Side-chain edits in a minibinder against a type 11 methyltransferase

The target was a type 11 methyltransferase from Acidimicrobiales, or possibly one domain of it: MGFYANRVLPPIIDRVLSTGHIKKHRSHVVPGASGTVVELGFGTGTNLEFYDPEAVTEVLAVDPATGARNRAAARISDFARPVRWVALDGERLPLEDASVDTVVAAFTLCTIPDVEAALAEARRVLKPSGQFRYLEHGLHPDPKVAVWQRRIEPVWKVLAGGCHLTRDADELVRAAGFDLVESEHHSMPGPRFSTALYEGVAIPA

The starting binder was a helical miniprotein of 71 residues: QSPFDKLSEEQKAEFRSVVEALIAGDDDADDQLSAFWDRWAGDNPYVAYLASLAMFFYENGDYDEAEKLLN

The predicted pose of the binder on its target:
Amino acid sequence: MGFYANRVLPPIIDRVLSTGHIKKHRSHVVPGASGTVVELGFGTGTNLEFYDPEAVTEVLAVDPATGARNRAAARISDFARPVRWVALDGERLPLEDASVDTVVAAFTLCTIPDVEAALAEARRVLKPSGQFRYLEHGLHPDPKVAVWQRRIEPVWKVLAGGCHLTRDADELVRAAGFDLVESEHHSMPGPRFSTALYEGVAIPA
Amino acid sequence: QSPFDKLSEEQKAEFRSVVEALIAGDDDADDQLSAFWDRWAGDNPYVAYLASLAMFFYENGDYDEAEKLLN
């Protein structure tokens, strides 16, 4: 994978994985969060501006990149509610059963190695009245595009830190014991293998 | 040295034709690339690698980068 892996692929992978329109779709998913919120893949806190501070009691941040905390500091300071870093990954949360009101995941399920374990943990920590709210890239509905997503994915997993282009967030969430109460699919501008979006709201089944 | 250099002469000729069709915007270029994969990717892992990159660059509109795969 020499020259192309080191010089050419990283900029192009960045273009495919990053789109400037993702903020719009966050505004559809994130404002509905309430109470104690676990955010999987908190990163630099880009979702914070979309939470309703009158609805949210606190945000429990989960992210493996401890270096992102410096970059998140300004956003955390501007947010009206407490933000606490609680874990490095979502596959094992140091939280009690049925203790949180909302779990939010934005562009995180595609990179979690054991996504089934992470969804099981999300299910475990949510109150029976709680919600799982998600915004994810995934498997494209056009079968011709999906074939190419599968072909490209092995290269991408190695180069993009385990990103899975072929995950179907709706199916994964259902399989984890949730009922989908809202489910929308969108196509964004850009390369077809990264432009299928899944927006969803799910409740414990 | 380059991934293209790892292809057989028959594979090189077919891959060049496919990349040129992708850049030219031929209506069946996607199908040509899929046929290239189906024919050769099981025999030579560099076919799968190059075909994946070609599709990736094509979808991004990076035609100059797609053409560089032929070097």
């Amino acid at each position: 994978m020499g020259f192309y892996a080191n010089r050419v692929l990283p900029p192009i992978i960045d273009r495919v994985l990053s789109t400037g329109h993702i903020k719009k779709h966050r505004s559809h998913v994130v404002p509905g969060a309430s109470g104690t919120v676990v955010e999987l893949g908190f990163g630099t806190g880009t979702n914070l501006e979309f939470y309703d501070p009158e609805a949210v009691t606190e945000v429990l941040a989960v992210d493996p990149a401890t270096g992102a905390r410096n970059r998140a500091a300004a956003r955390i300071s501007d947010f009206a509610r407490p933000v606490r870093w609680v874990a490095l990954d979502g596959e094992r949360l140091p939280l009690e059963d049925a203790s949180v009101d909302t779990v939010v995941a934005a562009f995180t399920l595609c990179t979690i190695p054991d996504v089934e374990a992470a969804l099981a943990e999300a299910r475990r920590v949510l109150k029976p009245s709680g919600q799982f709210r998600y915004l994810e890239h995934g498997l494209h509905p056009d079968p011709k595009v999906a074939v190419w997503q599968r072909r490209i994915e092995p290269v991408w997993k190695v180069l993009a830190g385990g990103c899975h282009l072929t995950r179907d967030a709706d199916e994964l969430v259902r399989a984890a014991g949730f009922d989908l109460v809202e489910s929308e699919h969108h196509s964004m501008p850009g390369p077809r293998f990264s432009t299928a979006l899944y927006e969803g709201v799910a409740i414990p089944a | 040295q380059s991934p293209f250099d790892k292809l057989s002469e028959e594979q090189k000729a077919e891959f060049r034709s496919v990349v040129e069709a992708l850049i030219a915007g031929d209506d069946d270029a996607d199908d040509q690339l899929s046929a290239f994969w189906d024919r050769w990717a099981g025999d030579n892992p560099y076919v799968a690698y190059l075909a994946s990159l070609a599709m990736f660059f094509y979808e991004n509109g990076d035609y100059d980068e797609a053409e560089k795969l032929l070097n």

Let's begin with the site. Helix 2 of the binder lay against target W148 and R151 and reached R192, in the target loop that includes P191 and F193. Binder helix 3 ran past that loop and across a largely hydrophobic surface including target Y4, I12, I152 and W156. All the structures and binding effects here were computed, and none was measured. Each trial made an edit to the best design so far, which I'll call the parent sequence.

Trial 1, N60M in binder helix 3, was predicted to be advantageous. The asparagine had touched only target P191. Methionine kept that contact and extended to target I12 and V16, although binder L53 lost touch with target L9. A longer, nonpolar side chain probably suited this spot because it could span the hydrophobic surface between the target's loop and helix. N60M was carried forward.

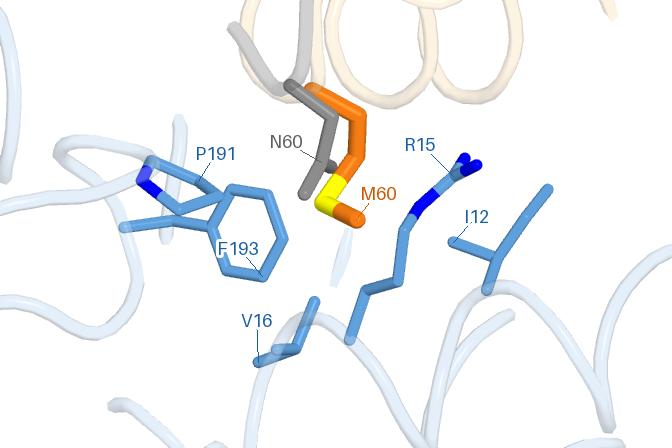
N60M, with the old side chain in gray, the new one in orange, and target I12, R15, V16, P191 and F193 in blue. Here and below, any dashes link polar atoms that lie close in one sampled model; some don't hold up in repeat predictions, and the text doesn't count them.

In trial 2, Y49R in helix 3 was predicted to be tolerated, with no real gain, so the parent sequence stayed as it was. The tyrosine had rested against target M1 and V155, whereas arginine found no lasting partner. Those tyrosine contacts apparently contributed little.

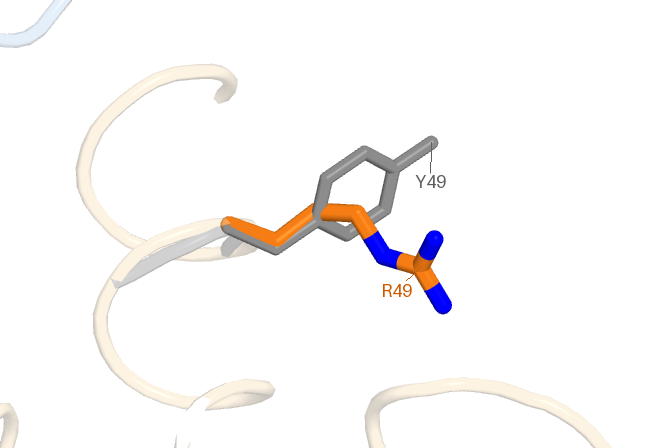
Y49R, with the old binder laid onto the new pose and no target residue near enough to draw.

Trial 3 made W37Q in helix 2, and this was computed to be strongly unfavorable. The tryptophan had lain against target W148 and R151; with glutamine, the binder could not be placed reliably on the target. An indole ring offers a broad face to both aromatic and arginine neighbors, and a smaller, polar amide was presumably a poor substitute.

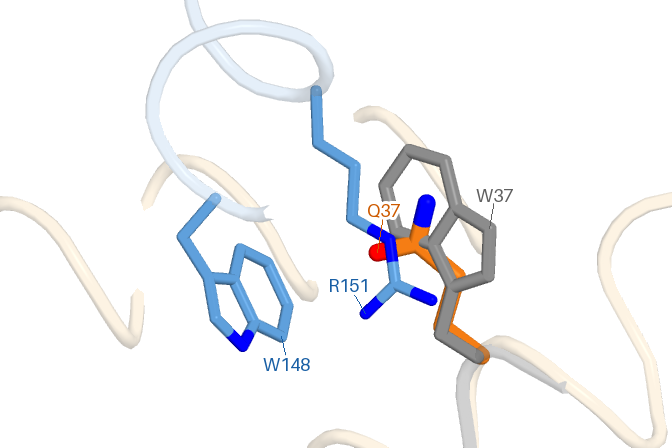
W37Q, with the variant laid onto the earlier design's pose beside target W148 and R151.

With D30E in helix 2, the design in trial 4 was predicted to bind more tightly. Both acids formed a salt bridge with target R192. Glutamate is longer by a methylene group, which may have let it meet the arginine with less strain. Elsewhere, binder F56 picked up target Y4 and binder Y49 let go of target M1, so the benefit need not have been entirely local. The parent sequence now carried D30E/N60M.

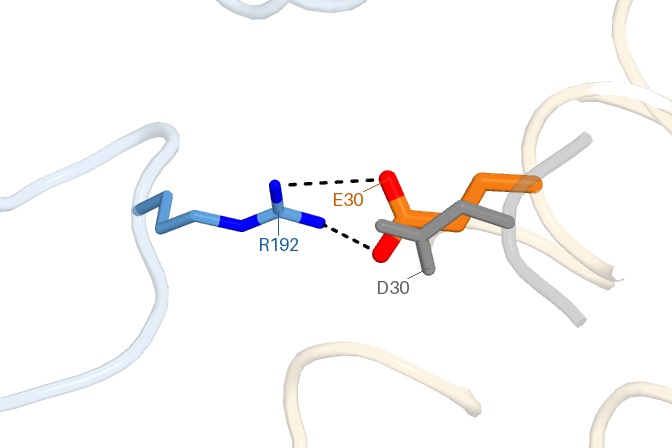
D30E beside target R192.

Trial 5, E65L in helix 4, was computed to be neutral and was not kept. Leucine leaned on target Y4 just as glutamate had. Offering that aromatic ring a more hydrophobic neighbor brought no evident benefit, which suggests that this contact carried little weight.

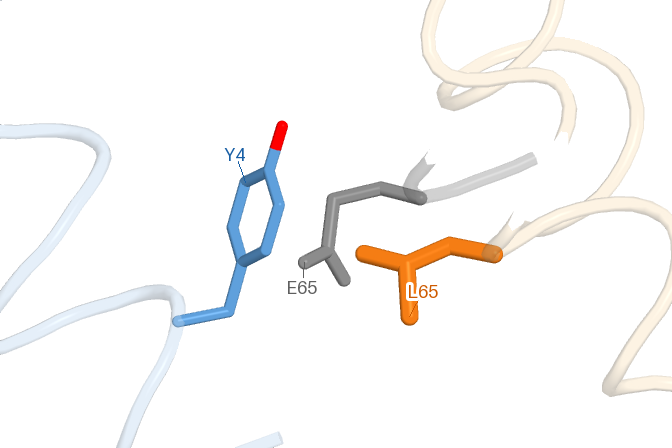
E65L beside target Y4.

The edit in trial 6, M55F in helix 3, was predicted to be tolerated. Like methionine, phenylalanine sat against target W148 and I152, so the ring seemed able to fill the same hydrophobic role. Binder F56 lost its contacts with target Y4 and L159, and binder E65 also left Y4, with no apparent net cost. With nothing gained, the parent sequence kept M55.

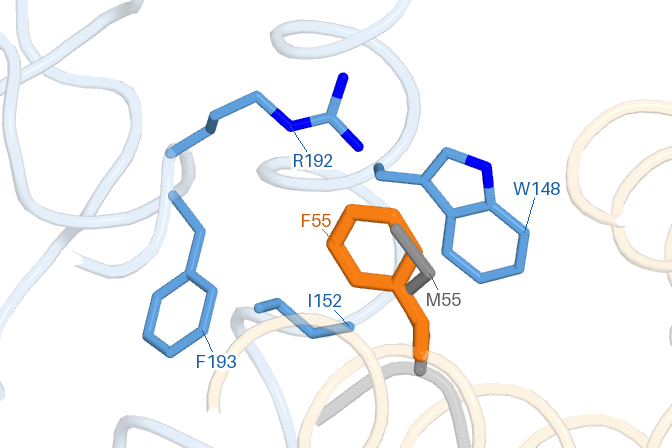
M55F among target W148, I152, R192 and F193.

Trial 7 returned to W37Q, now on the D30E/N60M background, and the edit was again predicted to be severely damaging. Without the tryptophan against target W148 and R151, no dependable arrangement of the complex emerged. Evidently the longer acid at binder position 30 could not make up for the missing ring.

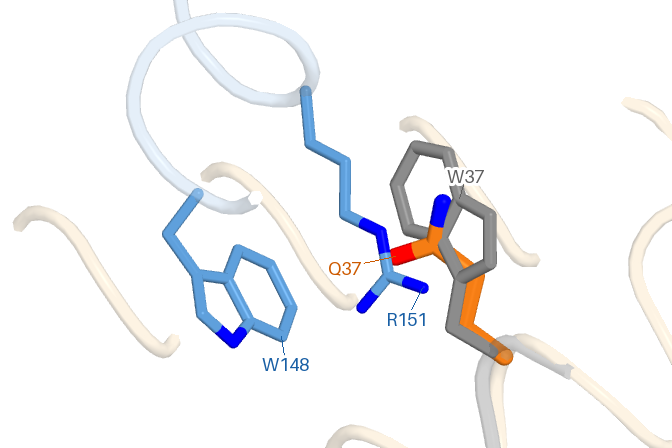
W37Q near target W148 and R151, with the variant superimposed on the earlier design's pose.

In trial 8, A51T in helix 3 was computed to be highly unfavorable. The alanine had only grazed target W148, yet with threonine the binder's placement became uncertain. Threonine is larger and branches right beside the backbone, so it may have crowded either the target tryptophan or the binder's own helices. A residue can make very little contact and still have very little room to grow.

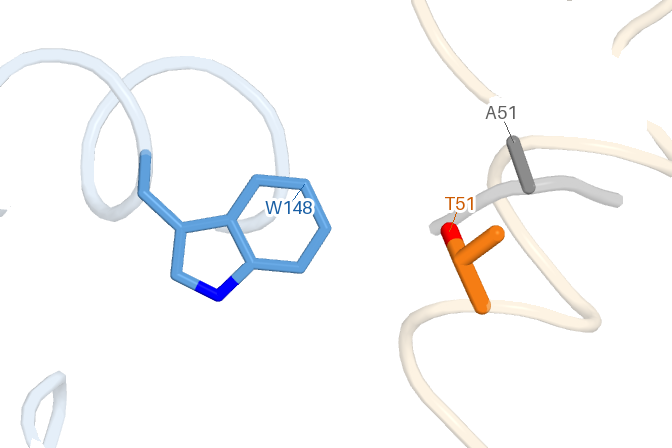
A51T beside target W148.

Trial 9 introduced E59F in helix 3, and the variant was predicted to bind more weakly. The glutamate had lain against target R192 and F193, forming both a salt bridge with the arginine's side chain and a hydrogen bond to its backbone. Phenylalanine touched those same residues and added target W148 and I152, while binder F56 also reached I152. The extra hydrophobic contact apparently did not repay the loss of well-matched polar interactions, and E59 stayed.

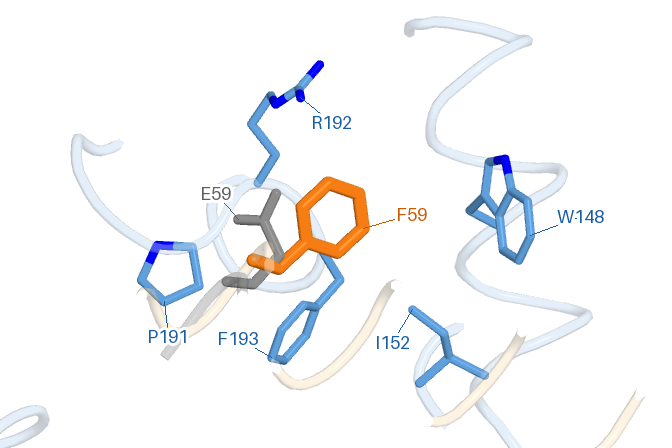
E59F among target W148, I152, P191, R192 and F193.

For trial 10, E14S in helix 1, the predicted effect was negligible. Neither glutamate nor serine made a persistent contact with the target, consistent with a position outside the interface. The parent sequence was unchanged.

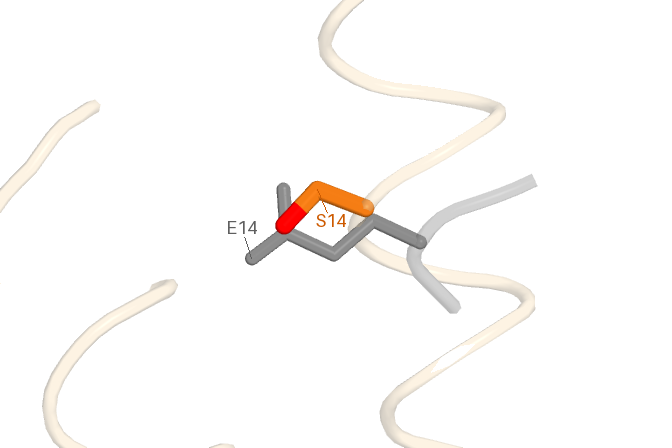
E14S, with no target residue close enough to be shown.

M55I in helix 3, the edit in trial 11, was computed to be unfavorable. Methionine had reached both target W148 and I152, but isoleucine reached only W148. Binder S34 also moved its hydrogen bond from target W148 to R151. Since phenylalanine had been tolerated here, shape seems a likelier explanation than hydrophobicity. Isoleucine branches at its first side-chain carbon and has a shorter reach than either of the other two.

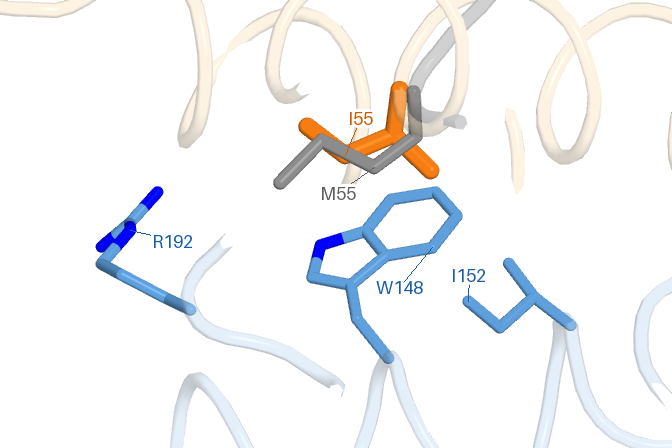
M55I with target W148, I152 and R192.

Trial 12 put S34D into helix 2, where it was predicted to be tolerated but no improvement. The serine's hydrogen bond to target W148 gave way to a salt bridge between aspartate and target R151. This looked like an even trade, perhaps because binder D38 already supplied that arginine with a negative partner. The serine was retained.

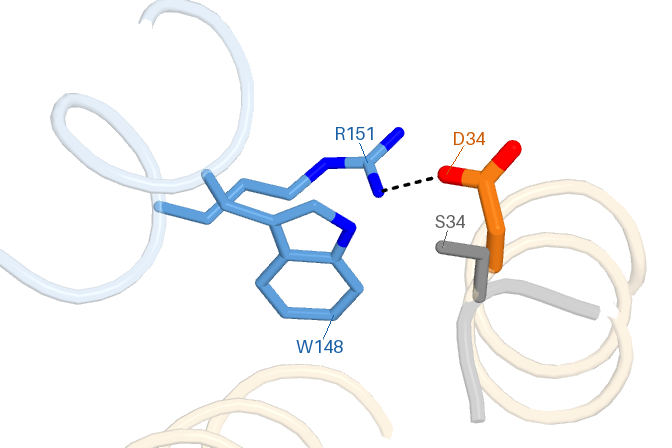
S34D with target W148 and R151.

In trial 13, the design with W37M in helix 2 was predicted to bind far more weakly. Methionine still touched target W148 and R151, as tryptophan had, but binder F56 lost target Y4 and L159, and binder F57 lost Y4 too. Keeping the same neighbors at position 37 was therefore not enough. Taken with the glutamine trials, this suggests that the site needed the broad, rigid ring, which a flexible chain could not replace whether polar or nonpolar.

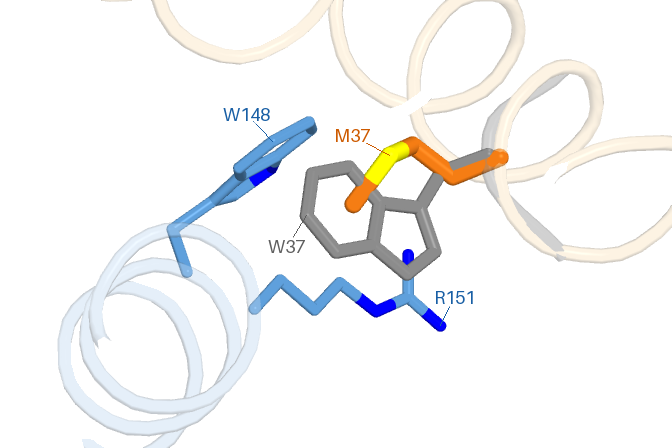
W37M with target W148 and R151, the old binder laid onto the new pose.

Trial 14, A51P in helix 3, was predicted to be very damaging. Where alanine had brushed target W148, proline left the complex without a trustworthy structure. Proline lacks the backbone amide hydrogen that a helix relies on, and its ring adds bulk, so it probably distorted a closely fitted stretch of the binder.

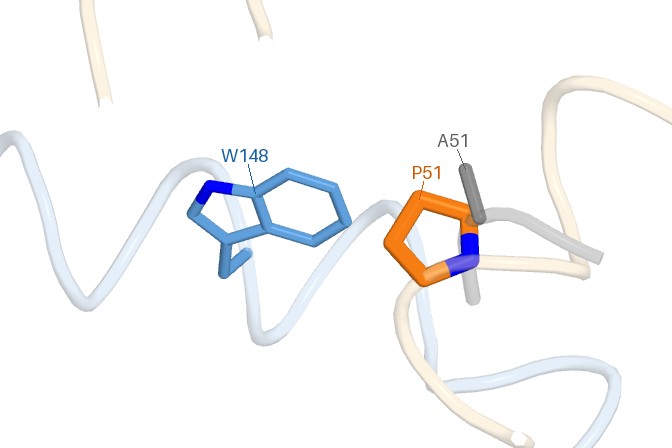
A51P near target W148, with the variant laid onto the earlier design's pose.

E30A in helix 2 was computed to be unfavorable in trial 15. The salt bridge to target R192 disappeared, and alanine made no stable contact in its place. The binder also shifted on the target, its F56 leaving target Y4, L9 and L159 for I12 and V16. Glutamate thus came out ahead of both aspartate and alanine, as one would expect if charge and reach together helped hold helix 2 to the target's loop.

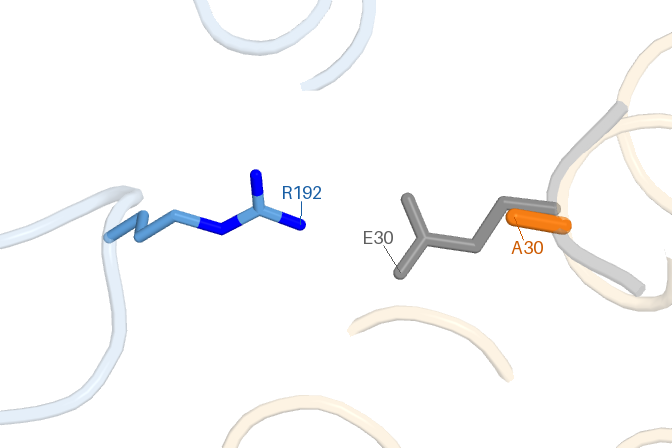
E30A beside target R192.

Trial 16 made D38T in helix 2, and binding was predicted to be weaker. Aspartate had formed a salt bridge with target R151, which threonine scarcely reached. Binder S34 switched its hydrogen bond from target W148 to R151, and binder F56 lost target Y4 and L159. A neutral hydrogen bond to the arginine seemingly could not replace the charged pair, so D38 remained.

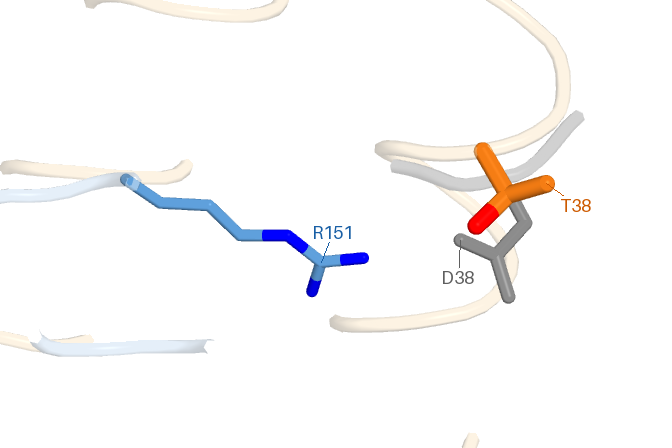
D38T beside target R151.

In trial 17, F56I in helix 3 was predicted to be advantageous. Phenylalanine had contacted target Y4, L9, W156 and L159. Isoleucine kept W156 and exchanged the others for I152 and F193. Around it, binder S34 gained a hydrogen bond to target R151, binder S52 met target V155, and binder D62 formed a salt bridge with target R15, while binder F57 and E65 came away from target Y4. The smaller side chain may have let the binder settle more closely around target I152, though the contacts alone cannot say which change mattered most. F56I joined the parent sequence.

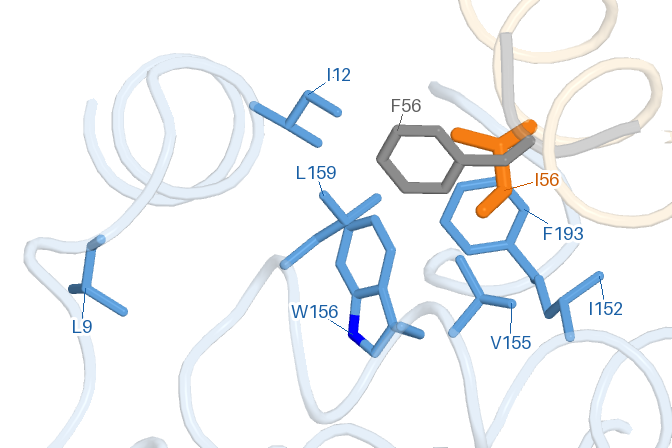
F56I among target L9, I12, I152, V155, W156, L159 and F193.

Trial 18, A51Q in helix 3, was computed to be strongly unfavorable and was discarded. Glutamine, like alanine, made only glancing contact with target W148, and binder M55 even gained a contact with target I152. The contacts did not explain so large a penalty. But glutamine is normally comfortable in a helix, so its result alongside those of threonine and proline points to limited space as the likely common cause.

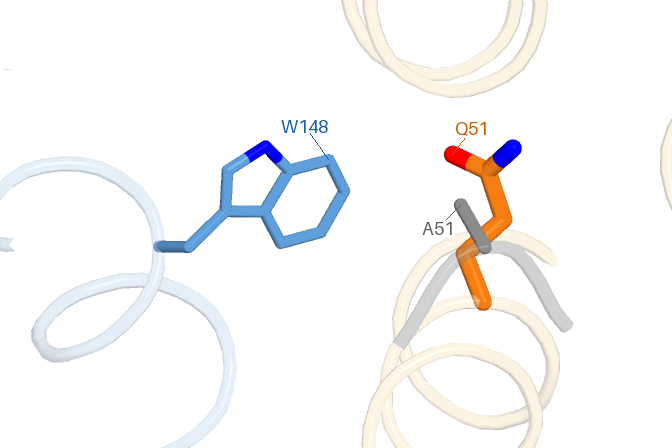
A51Q beside target W148.

The best design overall was D30E/F56I/N60M, which had a confidently modelled interface and was predicted to bind far more tightly than the start. Its sequence was: QSPFDKLSEEQKAEFRSVVEALIAGDDDAEDQLSAFWDRWAGDNPYVAYLASLAMIFYEMGDYDEAEKLLN

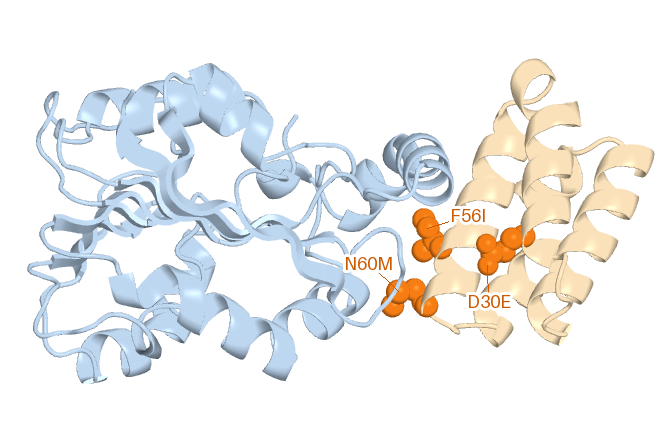
The whole final complex, with the target in pale blue, the binder in pale orange, and the side chains that differ from the start as orange spheres.

So what did this target want from a binder? Around target W148 and R151, the predictions favored a tryptophan at binder position 37, an acid at 38 to pair with the arginine, and a small alanine at 51. At target R192, they favored glutamates at binder positions 30 and 59, the latter also bonding to the loop's backbone. Along binder helix 3, they favored hydrophobic side chains of particular shapes: methionine or phenylalanine at 55 against target W148, a compact isoleucine at 56 among target I152, W156 and F193, and a long methionine at 60 between target I12 and P191.

The substitutions tried at binder positions 14, 34, 49 and 65 made little predicted difference. The changes to avoid were, above all, replacing the binder's W37 or enlarging its A51, and after those, removing the acids at 30, 38 or 59 or putting isoleucine at 55. The predictions favored a binder that kept the target's arginines paired with acids and fitted each hydrophobic side chain to the space available.